# Side-chain changes in a nanobody against the phospholipase A2 inhibitor CNF

The target is CNF from the rattlesnake Crotalus durissus terrificus, with the sequence: RSCDFCHNIGKDCDGYEEECSSPEDVCGKVLLEISSASLSVRTVHKNCFSSSICKLGQFDVNIGHHSYIRGRINCCEKELCEDQPFPGLPLSKPNGYYCPGAIGLFTKDSTEYEAICKGTETKCINIVGHRYEQFPGDISYNLKGCVSSCPLLSLSNATFEQNRNYLEKVECKDAIRLASL

The binder is a nanobody of 122 residues, which starts as: EVQLLESGGGLVQPGGSLRLSCAASGFTYHRPYMSWVRQAPGKGPEWVSGILVFFGFTYYADSVKGRFTISRDNSKNTLYLQMNSLRAEDTAVYYCAKAGSFFSLFLGEIYRGQGTLVTVSS

Structure prediction before any mutation:
């Protein structure tokens, strides 16, 4: 199976075709966004993916600080891939739930802060992972925040991207509700 | 094309200070994750410090906390590492590294420069 390979900042990229290797033999386009109320950055990646990555579809993580990390994953055959647009950030209001928030790099134990959950966000996600590169080697990372559903659970303790990524832990649990402020 | 050029290395005595610079060009996104990674003779790369520009978060390895400060000049697209209270163990080639966005650490490429040598010796 041959798929397009490219990445770029923005909504699309041009690259080259290369043959996939099992088990990552499904063509796909992943759009990633880090956004706040006034600023966003989007990246696009085209590559070969596993069926497990393809089943994720989308995720939206409220990381606190009025900001989100969002993903849209579209795996397709042939040239029938439709882009999944990022809708505007939710205009949802705080919903009385809180989760630990954290963004950590090169550590599994980052300083936590309170992420104020909004709208339908009633779960807390905790992601700990590793990316392996020749330089600088093992890049450990962690991410915590509010979610409406628990995506990524099927990737807990799994590798992907030709063993370049290992999701050591994906945990999801009910958020803490405060009675009032 | 991403280009990263480190400068400011040199010979310094223990307890001294140096300021490293990384001039960056070739990318349109101004708020990437950027970091300093060092490699001592005969050892593998060691991450030193990083800045997640989008949020303004800074991160430091335990071995340099309180001594090193990472910063960025928005007007010049330049990353800095202020190194104080230098020790012999800080002797290494220091590299500037860039990823396109936070999630590029999961799915994207990491770019680095050619490095600048810091030698801490009496």
């Amino acid at each position: 199976r041959s798929c397009d390979f490219c990445h770029n900042i923005g909504k699309d990229c041009d690259g080259y075709e290369e043959e996939c290797s099992s088990p990552e033999d499904v063509c796909g386009k992943v759009l990633l966004e880090i956004s706040s109320a006034s600023l966003s950055v989007r990246t696009v990646h085209k590559n070969c993916f596993s069926s497990s990555i393809c089943k994720l579809g989308q995720f939206d993580v409220n990381i606190g600080h009025h900001s989100y990390i969002r993903g849209r994953i579209n795996c397709c055959e042939k040239e029938l891939c439709e882009d999944q647009p990022f809708p505007g950030l939710p205009l949802s209001k705080p919903n009385g739930y809180y989760c630990p928030g954290a963004i950590g790099l090169f550590t599994k134990d980052s300083t936590e802060y309170e992420a104020i959950c909004k709208g339908t966000e009633t779960k807390c996600i905790n992601i700990v992972g590793h990316r392996y590169e020749q330089f600088p080697g093992d890049i450990s990372y962690n991410l915590k925040g509010c979610v409406s559903s628990c995506p990524l659970l099927s990737l807990s303790n799994a590798t992907f991207e030709q063993n370049r990524n290992y999701l050591e832990k994906v945990e999801c649990k009910d958020a803490i509700r405060l009675a009032s402020l | 094309e991403v280009q990263l050029l480190e400068s400011g290395g040199g010979l310094v005595q223990p307890g001294g200070s140096l300021r490293l610079s990384c001039a960056a060009s070739g990318f349109t996104y101004h708020r990437p994750y950027m970091s300093w990674v060092r490699q001592a003779p005969g050892k593998g790369p060691e991450w030193v410090s990083g800045i997640l520009v989008f949020f303004g978060f800074t991160y430091y390895a335990d071995s340099v906390k309180g001594r090193f400060t990472i910063s960025r000049d928005n007007s010049k697209n330049t990353l800095y590492l202020q190194m104080n209270s230098l020790r012999a163990e800080d002797t290494a080639v220091y590299y500037c590294a860039k990823a396109g966005s936070f999630f590029s650490l999961f799915l994207g490429e990491i770019y680095r420069g050619q490095g600048t040598l810091v030698t801490v010796s009496s």

The site consists mainly of β-strands and their neighbouring loops. In the starting complex, the binder's CDR2 loop lies against target I34, L39, V41 and I103, while CDR3 reaches target L32, H45 and Y141. The binder's framework meets target loop residues F106, F135 and P136.

Numbering runs sequentially along each chain and follows no antibody scheme. Both chains start with an L105 and an F106; a change always refers to the binder. All structures and binding outcomes here come from computational prediction, not from measurement.

## Round 1: S104P

Replacing S104 in CDR3 with proline makes the modelled interaction stronger than in the starting design. The serine only grazes target R131, whereas the proline rests against target L105 and Y141. Nearby, binder F102 leaves target I103 and picks up L32, E33 and T43.

Proline offers a nonpolar ring and restricts the backbone, so the gain may reflect both local packing and a better-placed loop. This variant becomes the current lead.

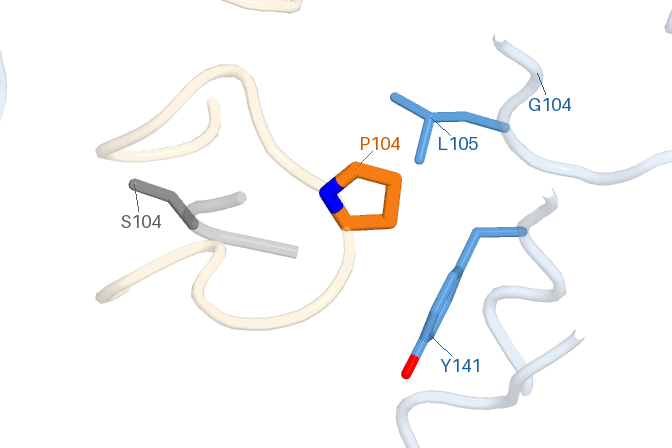
S104P beside target G104, L105 and Y141, with the old binder laid onto the new pose, the old side chain gray, the new one orange and target residues blue. These views use one predicted model apiece and draw its polar contacts as dashes; the text goes by what most predictions agree on, which may be fewer bonds.

## Round 2: F54I and F57V

Together, the CDR2 changes F54I and F57V leave predicted affinity about where it was. Binder F54 covers target I34, S35, L39 and V41, of which isoleucine retains I34 and L39. Binder F57 lies against target H65 and I103, while valine finds no lasting partner.

In CDR1, binder H30 and P32 now meet target V41, and binder F27 meets target I9, which may offset the loss of the rings. Neither change is kept.

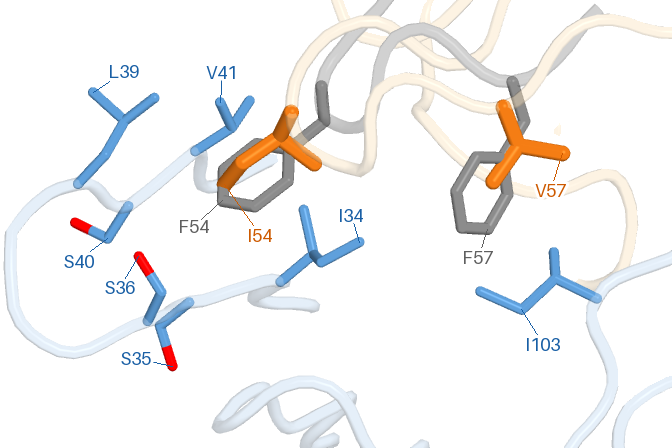
F54I and F57V with target residues including I34, L39, V41 and I103.

## Round 3: Y33N

With Y33N in CDR1, the design ranks about level with the current lead. The tyrosine sits against target L105 and F106, but the shorter, polar asparagine merely brushes target L105. Binder L52 gains contact with that same leucine, and binder F57 with target Y113, so neighbours may be compensating. The current lead retains Y33.

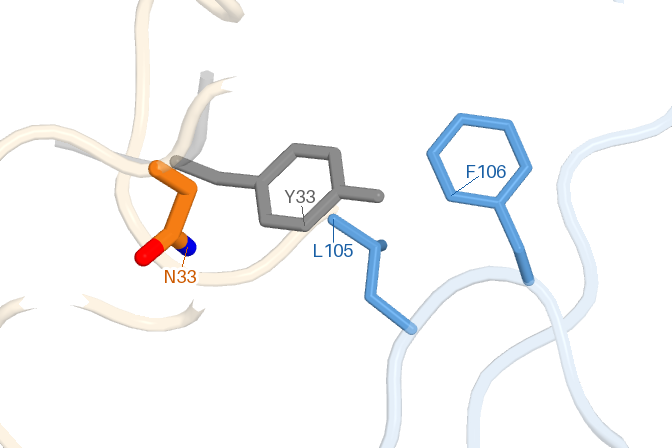
Y33N next to target L105 and F106.

## Round 4: F102P

Predicted affinity increases when F102 in CDR3 becomes proline. The phenylalanine spans target L32, E33, I34 and T43, and the proline touches only I34. The vacated surface stays covered, however, because binder F103 takes up target E33, I34 and T43.

A plausible reading is that proline shapes the loop so that the adjacent ring can occupy this strand surface. A residue can thus lose contacts while the design improves. F102P joins S104P in the current lead.

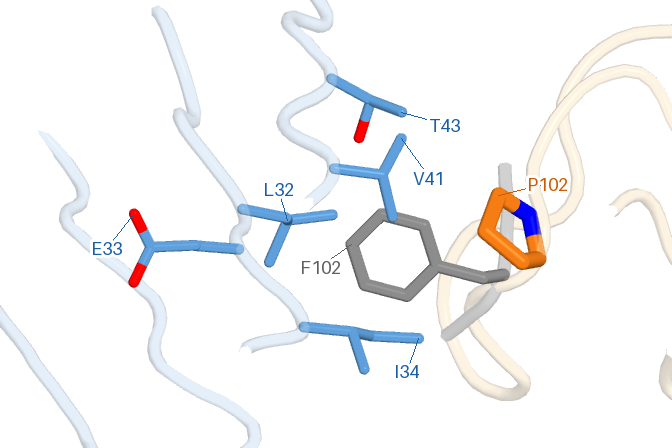
F102P with target L32, E33, I34, V41 and T43.

## Round 5: F106L

The CDR3 change F106L weakens the modelled interaction. In the current lead, binder F106 sits among target V30, L32, H45, F160 and E161, whereas leucine reaches only L32 and H45. Leucine is also hydrophobic, so the missing property is probably the reach and flat face of the aromatic ring. The change is dropped.

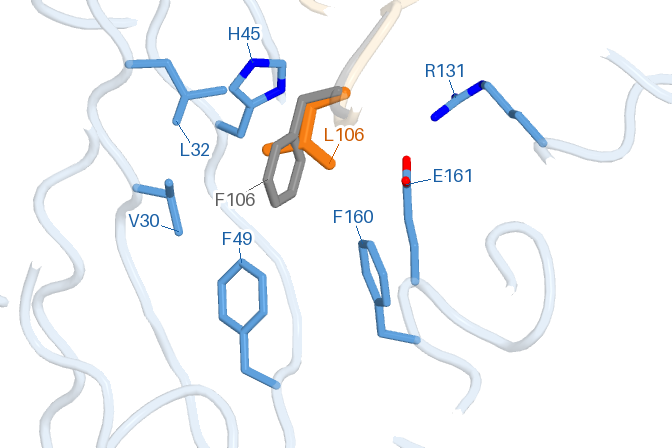
F106L among target residues including V30, L32, H45, F160 and E161.

## Round 6: S101H

Histidine in place of S101 in CDR3 is inferior by the score. The serine lightly touches target T43 and H45, while the histidine leans on target H7. Binder F103 meanwhile loses target T43, and binder F55 loses target I34. The bulkier side chain may make its own contact at the expense of packing elsewhere. Serine stays.

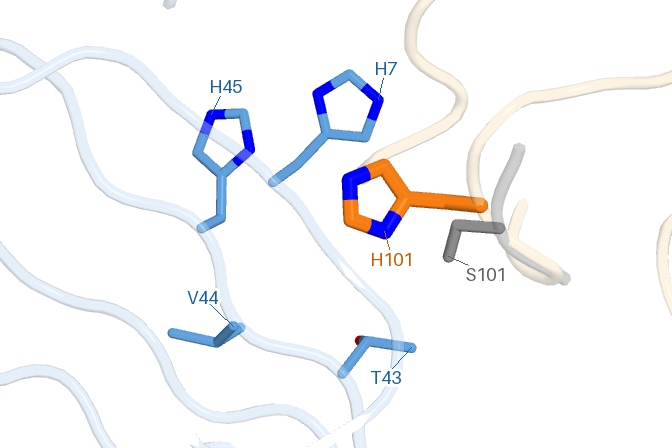
S101H near target H7, T43, V44 and H45.

## Round 7: S101G

S101G, at the same position, makes no appreciable difference to predicted affinity. Glycine keeps a faint contact with target T43 and gives up the one with H45. Taken with the histidine result, this suggests that the serine hydroxyl contributes little and that small size is what suits the position. The current lead is unchanged.

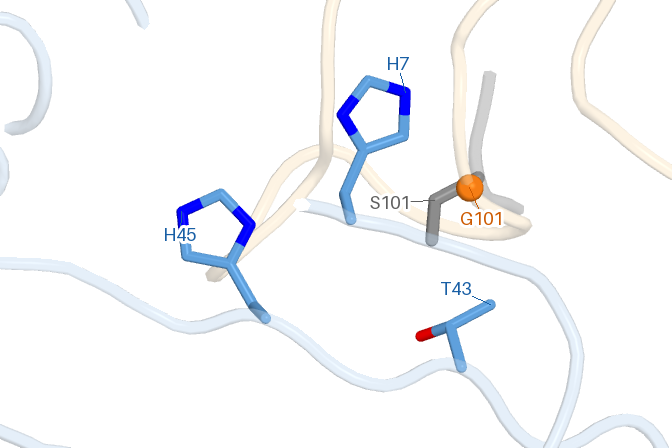
S101G near target H7, T43 and H45.

## Round 8: L52F

The variant carrying L52F in CDR2 ranks much the same as the current lead. Leucine contacts target I103, and phenylalanine extends to target I34 as well. A backbone hydrogen bond also appears between binder G100 and target H7. The contacts do not explain why these additions bring no benefit, and L52 is retained.

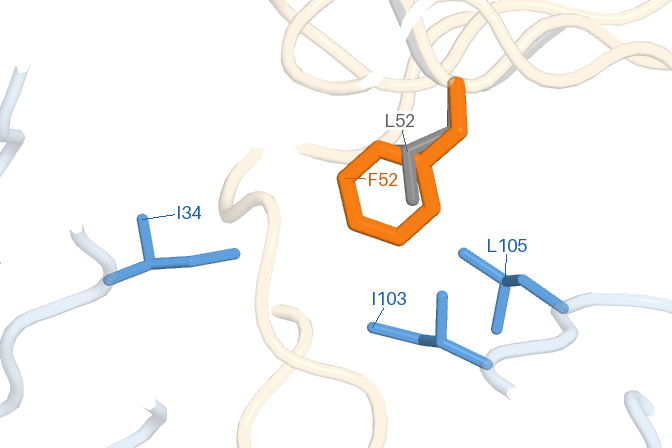
L52F with target I34, I103 and L105.

## Round 9: L105I

After the CDR3 change L105I, the modelled interaction is about as strong as before. Both isomers lie against target Y141 and form a backbone hydrogen bond to target N165. Isoleucine adds target F160, but binder F106 loses target V30. Moving the branch in a side chain of the same size appears to be an even trade, and it is not carried forward.

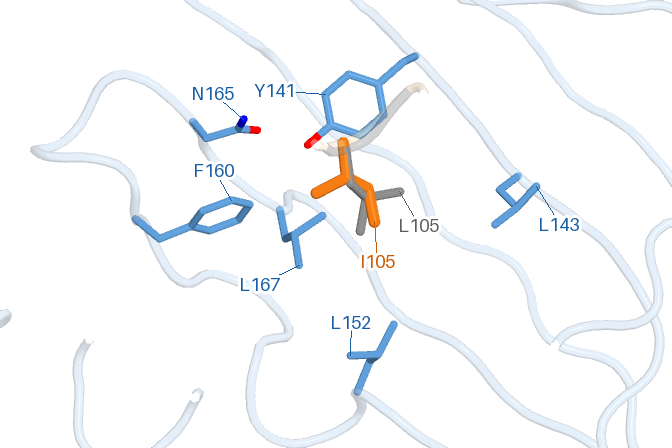
L105I with target residues including Y141, F160 and N165.

## Round 10: F55Q and F106H

Combining F55Q in CDR2 with F106H in CDR3 makes the design rank far worse. In the current lead, binder F55 contacts target I34, I63, S67 and I103, and binder F106 fills the patch around target V30, L32 and F160. The variant cannot be placed reliably on the target, so its contacts are unknown.

Putting polar side chains on both of these largely nonpolar patches probably removes much of the hydrophobic burial. The loss cannot be assigned to either change alone, and both are discarded.

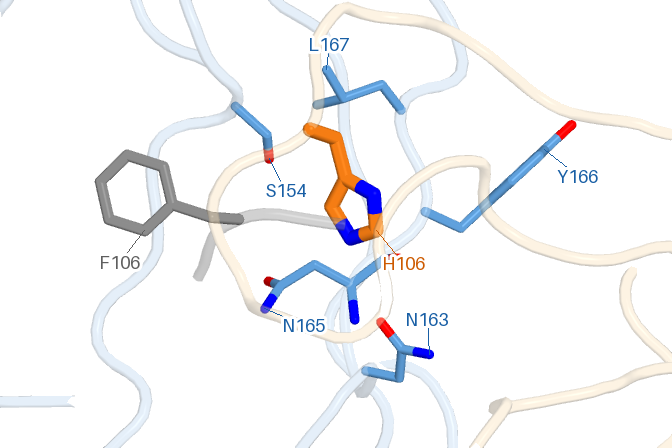
F106H, with the old binder laid onto the new pose and target S154, N163, N165, Y166 and L167 drawn.

## Round 11: R31F and F54I

Predicted affinity decreases with R31F in CDR1 and F54I in CDR2. Binder R31 rests on target L39, whereas the new phenylalanine lies on target I34, V41 and T43. Isoleucine at position 54 keeps target I34 and L39 but gives up S35, S40 and V41. Binder Y29 also loses target I9 and V41.

F54I is tolerated in round 2, which makes a rearranged CDR1 a possible cause. That round has a different partner change and an earlier lead, however, so R31F is not isolated. The pair is set aside.

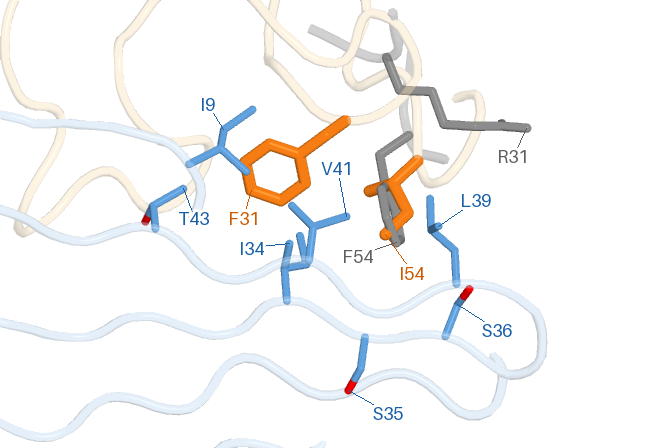
R31F and F54I with target residues including I9, I34, L39, V41 and T43.

## Round 12: F106I

With F106I in CDR3, the modelled interaction gets weaker. Like leucine, isoleucine holds target L32 and H45 but misses V30, F160 and E161. The backbone hydrogen bond from binder G108 to target R131 disappears too. Both aliphatic replacements lose the same part of the patch, supporting the inference that it takes a ring to span it. Binder F106 remains.

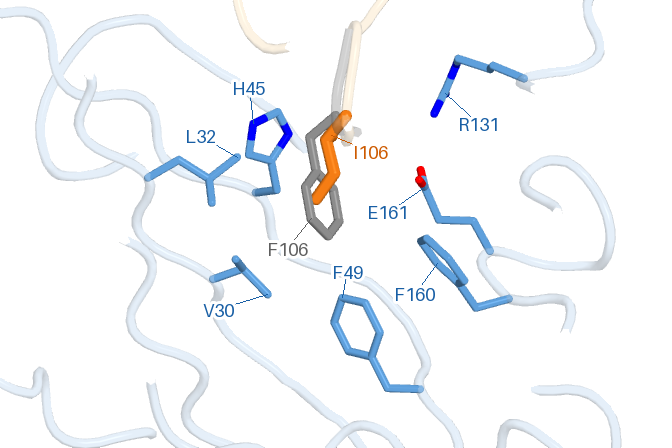
F106I among target residues including V30, L32, H45, F160 and E161.

## Round 13: A99L and L105F

The CDR3 pair A99L and L105F is slightly superior by the score. Binder A99 has no persistent contact, while leucine reaches target L105 and F106. At binder position 105, phenylalanine preserves the contact with target Y141 and the backbone hydrogen bond to N165, and adds target F59, I127, L143 and L167.

Both larger side chains cover more nonpolar surface, so either could supply the gain. It may be modest because binder G108 loses its hydrogen bond to target R131 and binder I110 leaves target I139. Both changes enter the current lead.

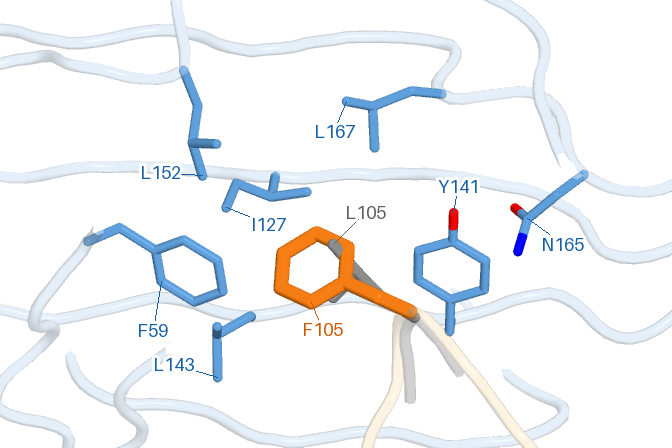
L105F with target residues including F59, I127, Y141, L143 and L167.

## Round 14: F55L and L107P

Introducing F55L in CDR2 and L107P in CDR3 leaves the ranking essentially unchanged. Binder F55 touches target I34, I63, H65 and S67, and leucine keeps only I34. Binder L107 touches target L105, R131 and I139, and proline keeps only R131.

New contacts from binder P102 to target I34 and from binder P104 to target L105 may compensate in part, though the contacts do not fully explain the tie. Neither change is adopted.

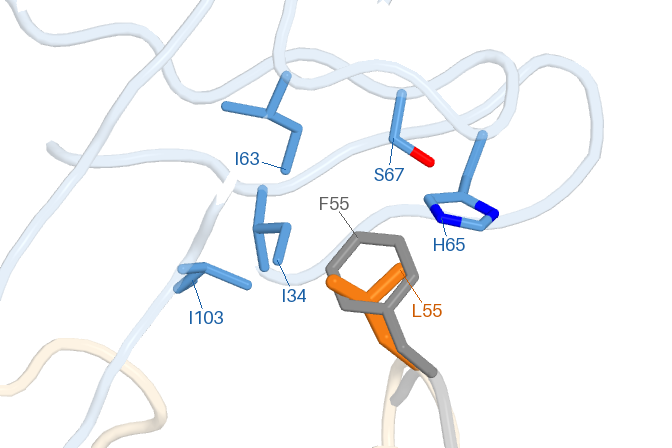
F55L with target I34, I63, H65, S67 and I103.

## The final design

The best design carries A99L, F102P, S104P and L105F. It ranks far better than the start, and its interface is predicted with confidence.

Its sequence is: EVQLLESGGGLVQPGGSLRLSCAASGFTYHRPYMSWVRQAPGKGPEWVSGILVFFGFTYYADSVKGRFTISRDNSKNTLYLQMNSLRAEDTAVYYCAKLGSPFPFFLGEIYRGQGTLVTVSS

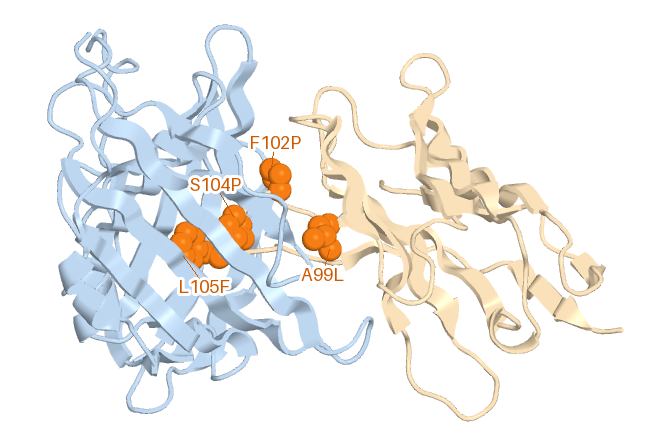
The whole final complex, with the target pale blue, the binder pale orange and the side chains that differ from the start as orange spheres.

## What this target wants from a binder

The predictions favor a hydrophobic CDR3 with prolines at 102 and 104, which probably position the aromatic rings beside them. Binder F103 covers the strand around target L32 and I34, and binder F106, the ring with the clearest support, spans target V30, H45 and F160. Leucine at 99 and phenylalanine at 105 add a slight predicted benefit as a pair, and position 101 is best kept small.

Outside CDR3, binder F54, F55 and F57 cover the surface around target I34 and I103, although smaller nonpolar residues are tolerated in some combinations. Binder positions 33 and 52 also allow some latitude. The framework contacts with target F106, F135 and P136 are present in both the starting and final designs but are untested.

The predictions argue against leucine or isoleucine at binder position 106, histidine at 101, R31F combined with F54I and, most strongly, polar replacements at 55 and 106 together.